Designing an antibody Fv against an LprI-like protein

The target is a lysozyme inhibitor LprI-like N-terminal domain-containing protein from Pseudomonadota.

Target sequence: MLLLLSGIAPAASFSCSSASSPDEKAICADRELSEKDVRMATTYDMLRKVVLMGGRGALQDEQTAWLQKRRECGKNTVCLSHLYDDRINTLDSQYQHIVASLNR

Starting Fv, numbered sequentially along each chain: VH: QVQLVQSGAEVKKPGASVKVSCKASGYTFTDSAINWMRQAPGQGLEWMGWIDTENGVTTYADKFQGRVTFTLDTSISTAYMELSRLRSDDTAVYYCARQDRGSGTTGALDIWGQGTLVTVSS VL: DVVMTQSPLSLPVTLGQPASISCRSSQSVENVFGLTFLHWYLQKPGQSPQLLIYEVSKRFSGVPDRFSGSGSGTDFTLKISRVEAEDVGVYYCMQEQLISITFGQGTKLEIK

Predicted complex (target, then binder):
């Protein structure tokens, strides 16, 4: 059944077939973590495209630092889940700030 | 060396359009953004907007929305600014400048073109 | 909309003496990343603008150490510890908020 296999497809923003670190393997193995990763990465990519290059550089630096912290969680799914929730909240807040500046 | 070279001076009549080119060399054009500014005689710098050279996304300053269009020809590493329905108060030197997409948080305009004088007179 | 106000607009200075240029914003220019994208440019007579200082206080490559920037919130300052003839021109501050850029009006520095 291809529909059942599509539920196993790459669930993360990175290739799960080349996942090599404990955090990446844990994300790929946990459906809720994979869904959080896609939401986080989608929000990040959208923000990166609309801000000017100073803001884009800052956003990229934040993402790089956050990925380092994610690696430090290792396979600990509670650590990973909290880290994703915090990152998603931060990205959503930055998005809302841009929307507020457009609606003024 | 890294540089932006703009097209030459233009003389236009009111109601016409002008298209200024900005050719990049010495760096990877698609790793950056091009910002456009203008400077009326004796006046300060005014930001007109920008174009992302990777994906073609544009933002225009409110004052120019509807009259300005930014385009790219990535095959020749060139950005263009077209300003339509010209008025005498559009007489200015028009500049392009690079905003590099490198890692880090600079955001500054580190390389500027030499400027293009556009004169609008009847 | 952030308004950037420079003072003075005209700055005559004796060679070898210090100079100070103020740039004030209508609201804080610290962004959601906790960074301040406030930059300074010099436009020498007959030339394009050139970057001097980025992110408030960081000197761009090749800029002499007699140039320094400082400030936070809404008040920013460019200082030249000892003015030289090559420093003549118009100085602009610039800020980037996430989706827009605004320049100050410029400060014309002249040797008197």
């Amino acid at each position: 059944m291809l529909l059942l296999l599509s539920g196993i497809a790459p669930a993360a923003s990175f290739s799960c077939s080349s996942a090599s670190s404990p955090d990446e393997k844990a994300i790929c193995a946990d459906r809720e973590l994979s869904e959080k990763d896609v939401r986080m990465a989608t929000t990040y990519d959208m923000l990166r495209k609309v801000v000017l290059m100073g803001g884009r550089g800052a956003l990229q630096d934040e993402q790089t630092a956050w990925l380092q912290k994610r690696r430090e969680c290792g396979k600990n799914t509670v650590c990973l889940s909290h880290l994703y929730d915090d990152r998603i909240n931060t990205l959503d807040s930055q998005y809302q700030h841009i929307v507020a500046s457009l609606n003024r | 060396q890294v540089q932006l070279v703009q097209s030459g001076a233009e003389v236009k009549k009111p109601g016409a359009s002008v298209k200024v080119s900005c050719k990049a060399s010495g760096y990877t054009f698609t790793d950056s953004a091009i910002n456009w500014m203008r400077q009326a005689p004796g006046q300060g710098l005014e930001w007109m907007g920008w174009i992302d050279t990777e994906n073609g996304v544009t933002t225009y300053a409110d004052k120019f929305q509807g009259r300005v269009t930014f385009t790219l020809d990535t095959s020749i590493s060139t950005a263009y600014m077209e300003l339509s329905r010209l008025r005498s108060d559009d007489t200015a030197v028009y500049y392009c400048a690079r905003q590099d997409r490198g890692s880090g948080t600079t955001g500054a305009l580190d390389i500027w073109g030499q400027g293009t004088l556009v004169t609008v007179s009847s | 909309d952030v308004v950037m106000t420079q003072s003075p607009l005209s700055l005559p200075v004796t060679l070898g003496q210090p100079a100070s240029i103020s740039c004030r914003s209508s609201q804080s220019v610290e962004n959601v990343f906790g960074l301040t994208f406030l930059h300074w440019y010099l436009q020498k007579p007959g030339q394009s603008p050139q970057l001097l200082i980025y992110e408030v206080s960081k000197r761009f490559s090749g800029v002499p150490d007699r140039f320094s920037g400082s400030g936070s919130g809404t008040d920013f300052t460019l200082k030249i510890s000892r003015v030289e003839a090559e420093d003549v021109g118009v100085y602009y501050c610039m800020q980037e908020q996430l989706i827009s850029i605004t320049f100050g009006q410029g400060t014309k520095l002249e040797i008197k």

Every structure and binding effect here is computed, and none has been measured.

What happens with VH W50→V + VL F33→H + VL L35→A + VL F37→H? Computed binding drops sharply, and the starting design remains the baseline. VH W50 in CDR-H2 rests on target L52 and M53. In CDR-L1, VL F33 lies across target G55, A58, L59, E62 and Q94, VL F37 covers target G54, and VL L35 grazes target A58. The variant cannot be placed reliably, plausibly because it gives up so much nonpolar surface at once.

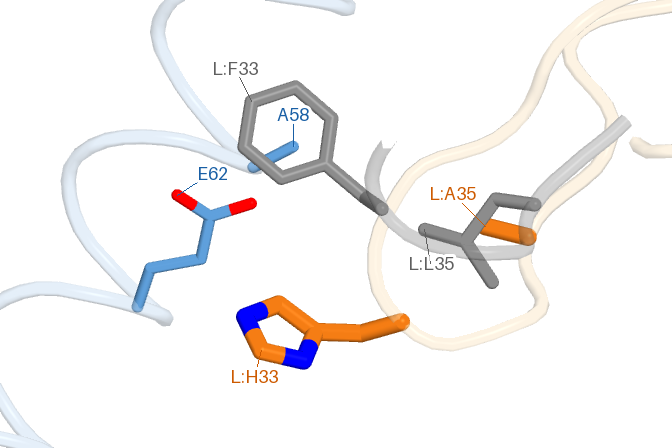
VL F33→H + VL L35→A near target A58 and E62, with the old binder laid onto the new pose, old side chains in gray, new ones in orange and target residues in blue. Throughout, dashed lines are the polar contacts of just the one model drawn; the text goes by what most predictions agree on, which may be fewer bonds.

How does VH R101→H + VL S100→D compare? The prediction is essentially unchanged, so neither change is kept. In CDR-H3, histidine preserves the contact with target M53 and removes a positive charge from beside target R48 and R56. In CDR-L3, aspartate forms a salt bridge with target R104, where serine only brushed target L52. Both look chemically sensible, yet together they bring no clear gain.

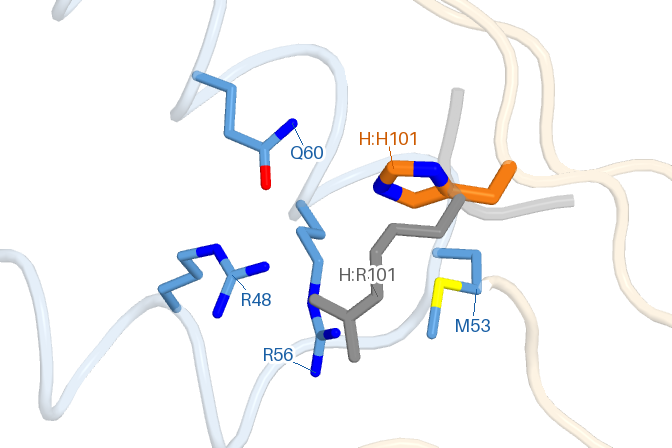
VH R101→H beside target R48, M53, R56 and Q60.

What does VL E96→N + VL L98→Y do in CDR-L3? It is predicted to weaken binding greatly and is discarded. VL E96 hydrogen bonds to the backbone of target G54 and G55, while VL L98 touches target V51 and I98 and pairs its backbone with that of target L52. No dependable pose emerges afterward. The shorter, neutral asparagine may fail to reach the glycines, or the tyrosine may fit poorly.

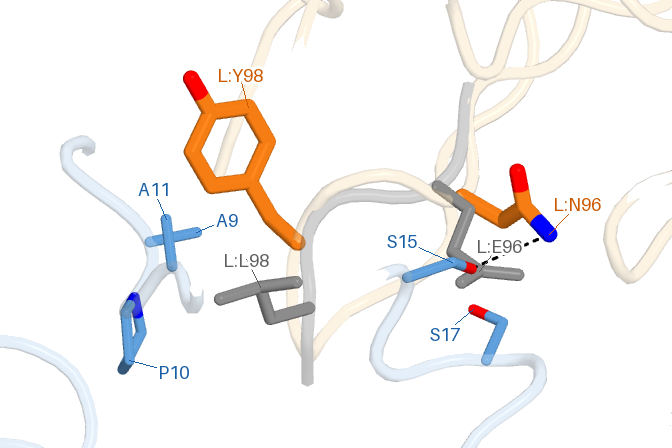
VL L98→Y + VL E96→N, with the old binder laid onto the new pose and target A9, P10, A11, S15 and S17 drawn.

What about VH N55→Y + VH Q99→N + VH T106→S? Computed binding goes up, and this becomes the baseline. VH N55 in CDR-H2 hardly reaches target K49, whereas tyrosine hydrogen bonds to target R48 and lies against R48, K49 and R56. An aromatic ring with a polar tip suits these long, basic side chains. In CDR-H3, VH N99 stays on target M53 and VH S106 skims target G54. The tyrosine is the likeliest contributor, though the round does not isolate it.

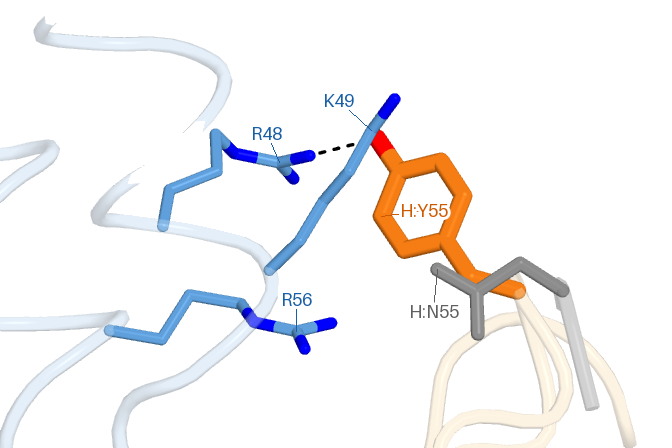
VH N55→Y beside target R48, K49 and R56.

Where does VH W50→M + VH S106→V + VL V32→L + VL L98→Y lead? It comes out behind in the prediction, and the baseline stands. VH V106 reaches target G54 and G57, and VL L32 adds target I98 to its contacts with target Q94 and H97. But VH M50 holds only target L52, giving up V51 and M53, and VL Y98 meets target S101 instead of I98 and loses the backbone bond to L52. The losses around target L52 seem to outweigh the additions.

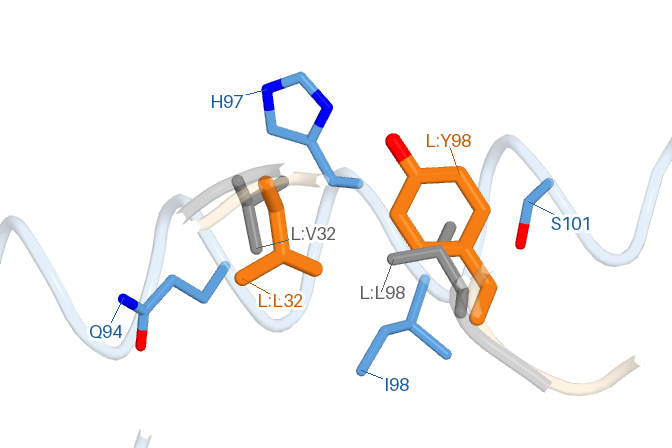
VL L98→Y + VL V32→L near target Q94, H97, I98 and S101.

How does VH G104→R + VL F37→I + VL I99→M + VL I101→T fare? Computed binding goes down, so the set is dropped. VH R104 gains a salt bridge with target D61, VL I37 still covers target G54, and VL M99 touches target I98 as well as L102. The visible loss is at VL 101, where the smaller, polar threonine nearly lets go of target L52. That may be the cost, but the contacts do not settle it.

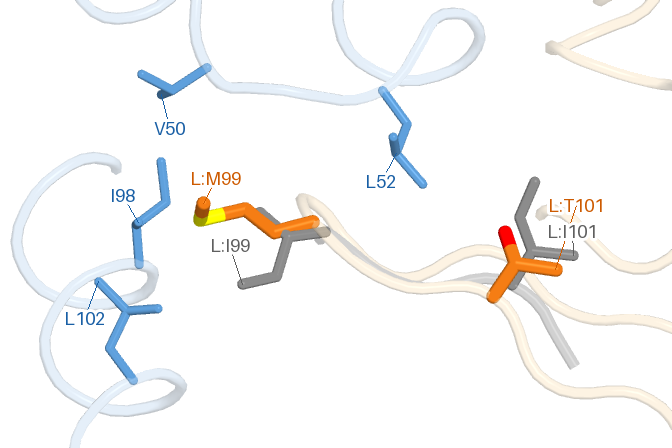
VL I99→M + VL I101→T near target V50, L52, I98 and L102.

What comes of VH Y55→T + VH G104→A + VH S106→E + VL I99→F? The combination is predicted to weaken binding and is set aside. VH T55 loses the tyrosine's hold on the basic patch, VH A104 finds no lasting partner, and VH E106 touches target G57 but puts a negative charge near target D61. VL F99 leaves target L102, while nearby VL L98 loses its backbone bond to target L52 and VL I101 its packing there. Several of these could contribute.

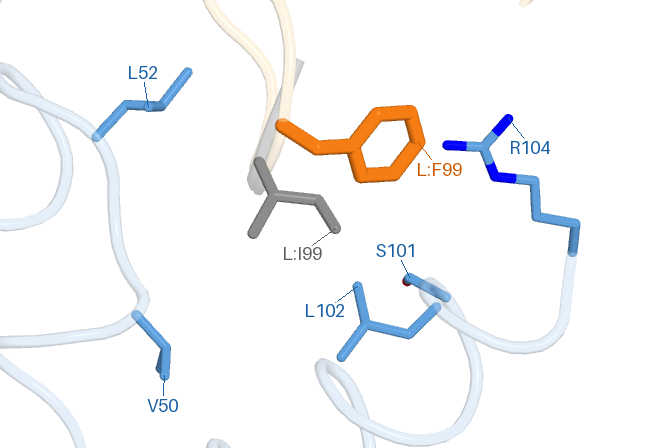
VL I99→F among target V50, L52, S101, L102 and R104.

What is the effect of VH E54→Y + VH N99→W + VL E96→S? The design falls far behind in the prediction and is not kept. The changes remove the charge that pairs VH E54 with target R48 and R56, along with the carboxylate that VL E96 offers to the backbone of target G54 and G55. They also put a bulky ring where VH N99 meets target M53. The resulting pose is too uncertain to show which matters most.

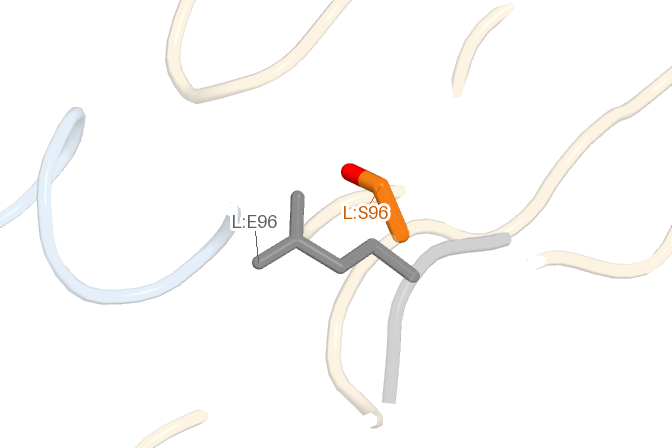
VL E96→S, with the old binder laid onto the new pose and no target residue close enough to draw.

And VH A33→F + VH R101→Y + VH G102→K + VL Q97→V? This set is predicted to strengthen binding, and all four changes enter the baseline. In CDR-H1, phenylalanine spans target L52, M53 and R56, where alanine reached only M53. VH Y101 lies against target R56 and Q60, replacing an arginine that held a like charge near R56. VH N35 also comes onto target M53. VH K102 only grazes target Q60 and VL V97 has no stable contact, so the two rings are the more probable cause.

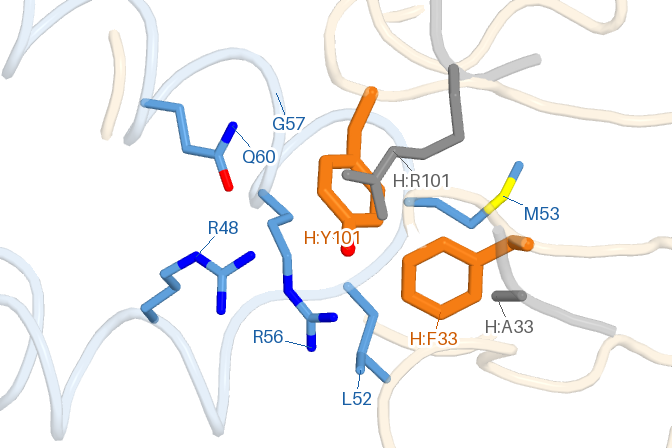
VH R101→Y + VH A33→F near target R48, L52, M53, R56, G57 and Q60.

How does the design respond to VH E54→D + VL F33→R? Computed binding falls steeply, leaving the baseline in place. Aspartate keeps the charge that pairs with target R48 and R56 but has less reach. Arginine puts a flexible, charged chain where a flat ring covered target V51, G55, A58 and L59, a setting that may suit it poorly even with target E62 nearby. Without a reliable pose, both explanations remain guesses.

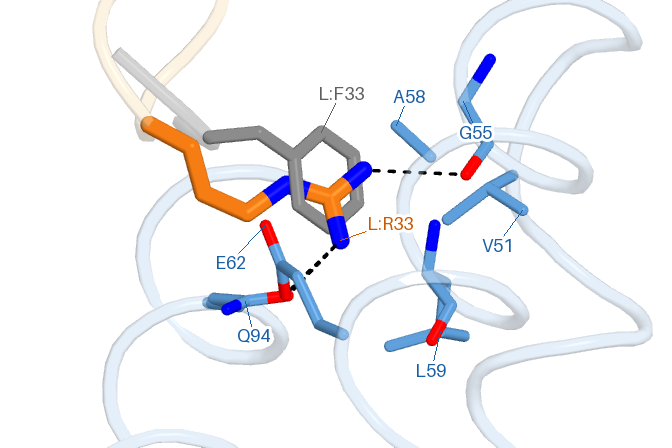
VL F33→R among target V51, G55, A58, L59, E62 and Q94.

What follows from VH W50→F + VH E54→Y + VH G107→Y? It comes out far behind in the prediction and is rejected. VH F50 still touches target L52 and M53, and VH Y107 gains packing on target G54 and G57 plus a hydrogen bond to target D61. VH Y54, however, loses the salt bridges to target R48 and R56 and finds nothing steady in their place. That is the clearest suspect, although the smaller ring at VH 50 or the bulk at VH 107 could also hurt.

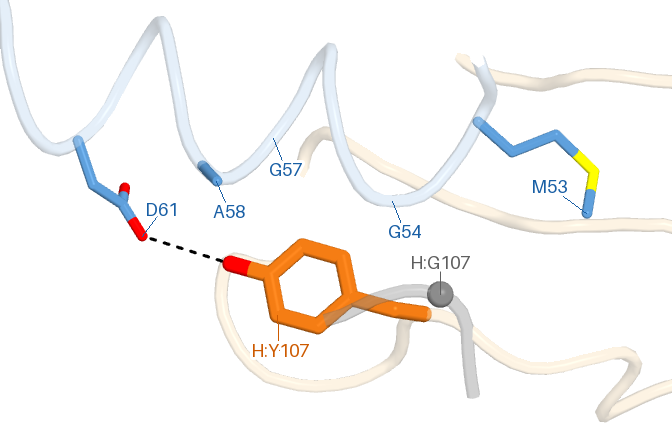
VH G107→Y beside target M53, G54, G57, A58 and D61.

What if three positions return to their starting residues, with VH F33→A + VH N99→Q + VH Y101→R? Computed binding goes down, and the baseline holds. VH A33 and VH Q99 touch target M53, but the rings against target R56 are gone, VH R101 makes only glancing contacts, and VH N35 slips off target M53. This supports a role for the two aromatics without separating them from each other or from VH 99.

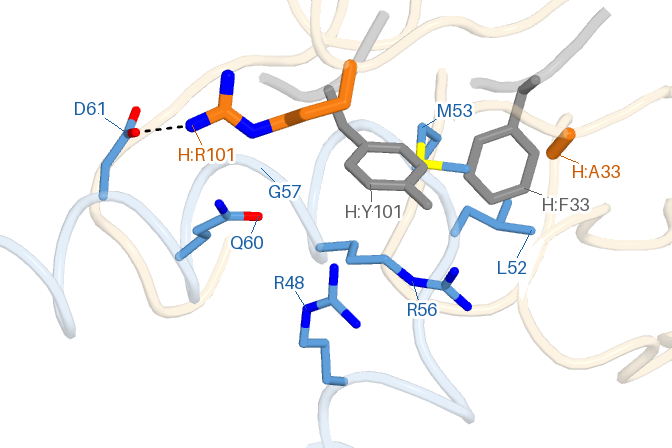
VH Y101→R + VH F33→A near target R48, L52, M53, R56, G57, Q60 and D61.

How does VL F37→Q + VL S100→P turn out? It comes out ahead in the prediction and becomes the baseline. Direct contacts do not explain why: glutamine only brushes target G54, where phenylalanine covered G54 and G55, and neither residue at VL 100 has a steady partner. Elsewhere, VL E96 gains packing on target L52 and a hydrogen bond to the backbone of target M53, while contacts with target Q60 and S101 fade. Perhaps the changes let CDR-L3 settle differently, with proline restricting its shape.

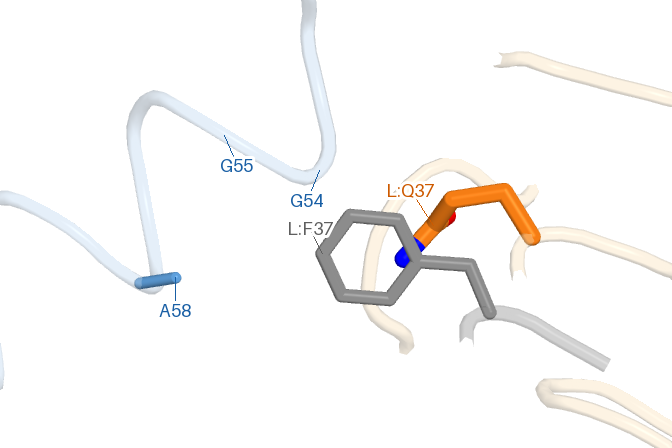
VL F37→Q near target G54, G55 and A58.

What does VL N31→S + VL V32→E + VL F33→L do in CDR-L1? Binding is predicted to weaken, so the loop stays as it was. VL S31 loses a faint contact with target G54 and G55, and VL E32 keeps target H97 and I98 but leaves Q94. VL L33 retains target G55, L59 and Q94 while missing V51, A58 and E62. Leucine is still nonpolar, which suggests that the breadth of the ring matters too.

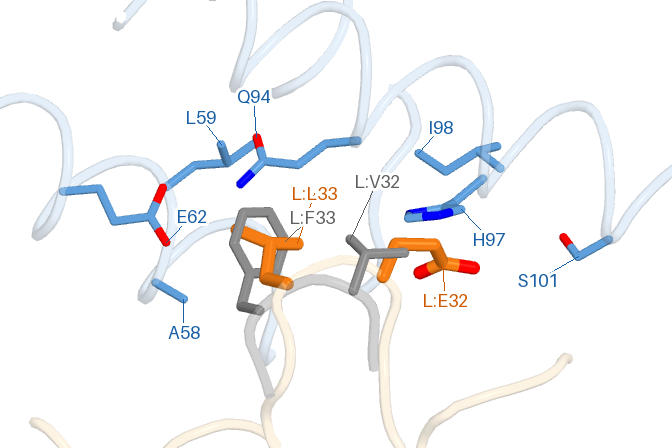
VL F33→L + VL V32→E near target A58, L59, E62, Q94, H97, I98 and S101.

What happens with VH N35→G + VH S106→F + VH G107→L + VL I99→L? Computed binding goes down a long way, and the changes are dropped. The larger CDR-H3 residues both press on target G54, and VL L99 stays on target L52. But VH G35 loses target M53, and VL E96 loses its packing on target L52 and its hydrogen bonds to the backbone of target M53 and G54. The added bulk may be displacing that glutamate.

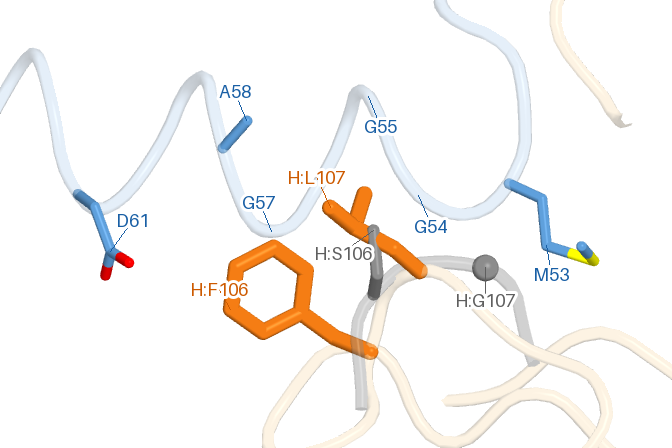
VH S106→F + VH G107→L near target M53, G54, G55, G57, A58 and D61.

The best design overall carries VH A33→F + VH N55→Y + VH Q99→N + VH R101→Y + VH G102→K + VH T106→S + VL F37→Q + VL Q97→V + VL S100→P. It comes out far ahead of the start in the prediction, with a confidently modelled interface.

Final sequence: VH: QVQLVQSGAEVKKPGASVKVSCKASGYTFTDSFINWMRQAPGQGLEWMGWIDTEYGVTTYADKFQGRVTFTLDTSISTAYMELSRLRSDDTAVYYCARNDYKSGTSGALDIWGQGTLVTVSS VL: DVVMTQSPLSLPVTLGQPASISCRSSQSVENVFGLTQLHWYLQKPGQSPQLLIYEVSKRFSGVPDRFSGSGSGTDFTLKISRVEAEDVGVYYCMQEVLIPITFGQGTKLEIK

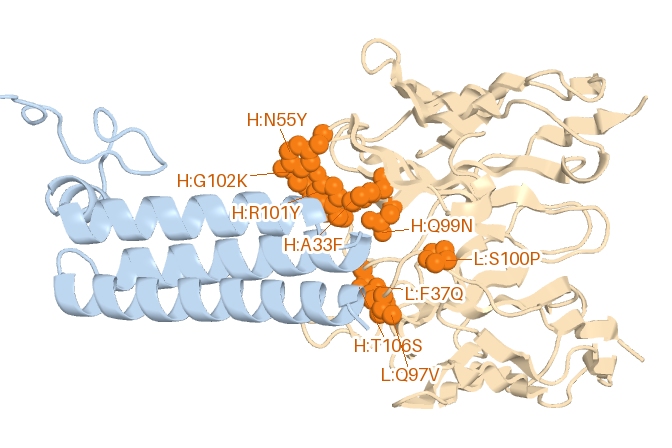
The final complex, with the target in pale blue, the binder in pale orange and side chains that differ from the start as orange spheres.

The predictions favor a binder that wraps the target stretch from L52 to G55, though every round combines changes, so individual roles are inferred. Target M53 is surrounded by aromatic VH F33 and W50 together with VH N35, N99 and L109. VL I99 adds nonpolar contact with target L52, and VL E96 supplies a long hydrogen bond acceptor for the target backbone. The basic patch of target R48, K49 and R56 favors acids at VH D52 and E54 and tyrosines at VH 55 and 101. The target helices favor a broad ring at VL 33, with nonpolar VL V32 beside it.

The predictions disfavor sets that shrink VH W50, replace VL F33, VH E54 or VL E96, or add bulk at VH 106 and 107. New salt bridges to target D61 or R104 bring no net predicted gain in the combinations tried, so preserving the central packing and backbone hydrogen bonds appears to come first.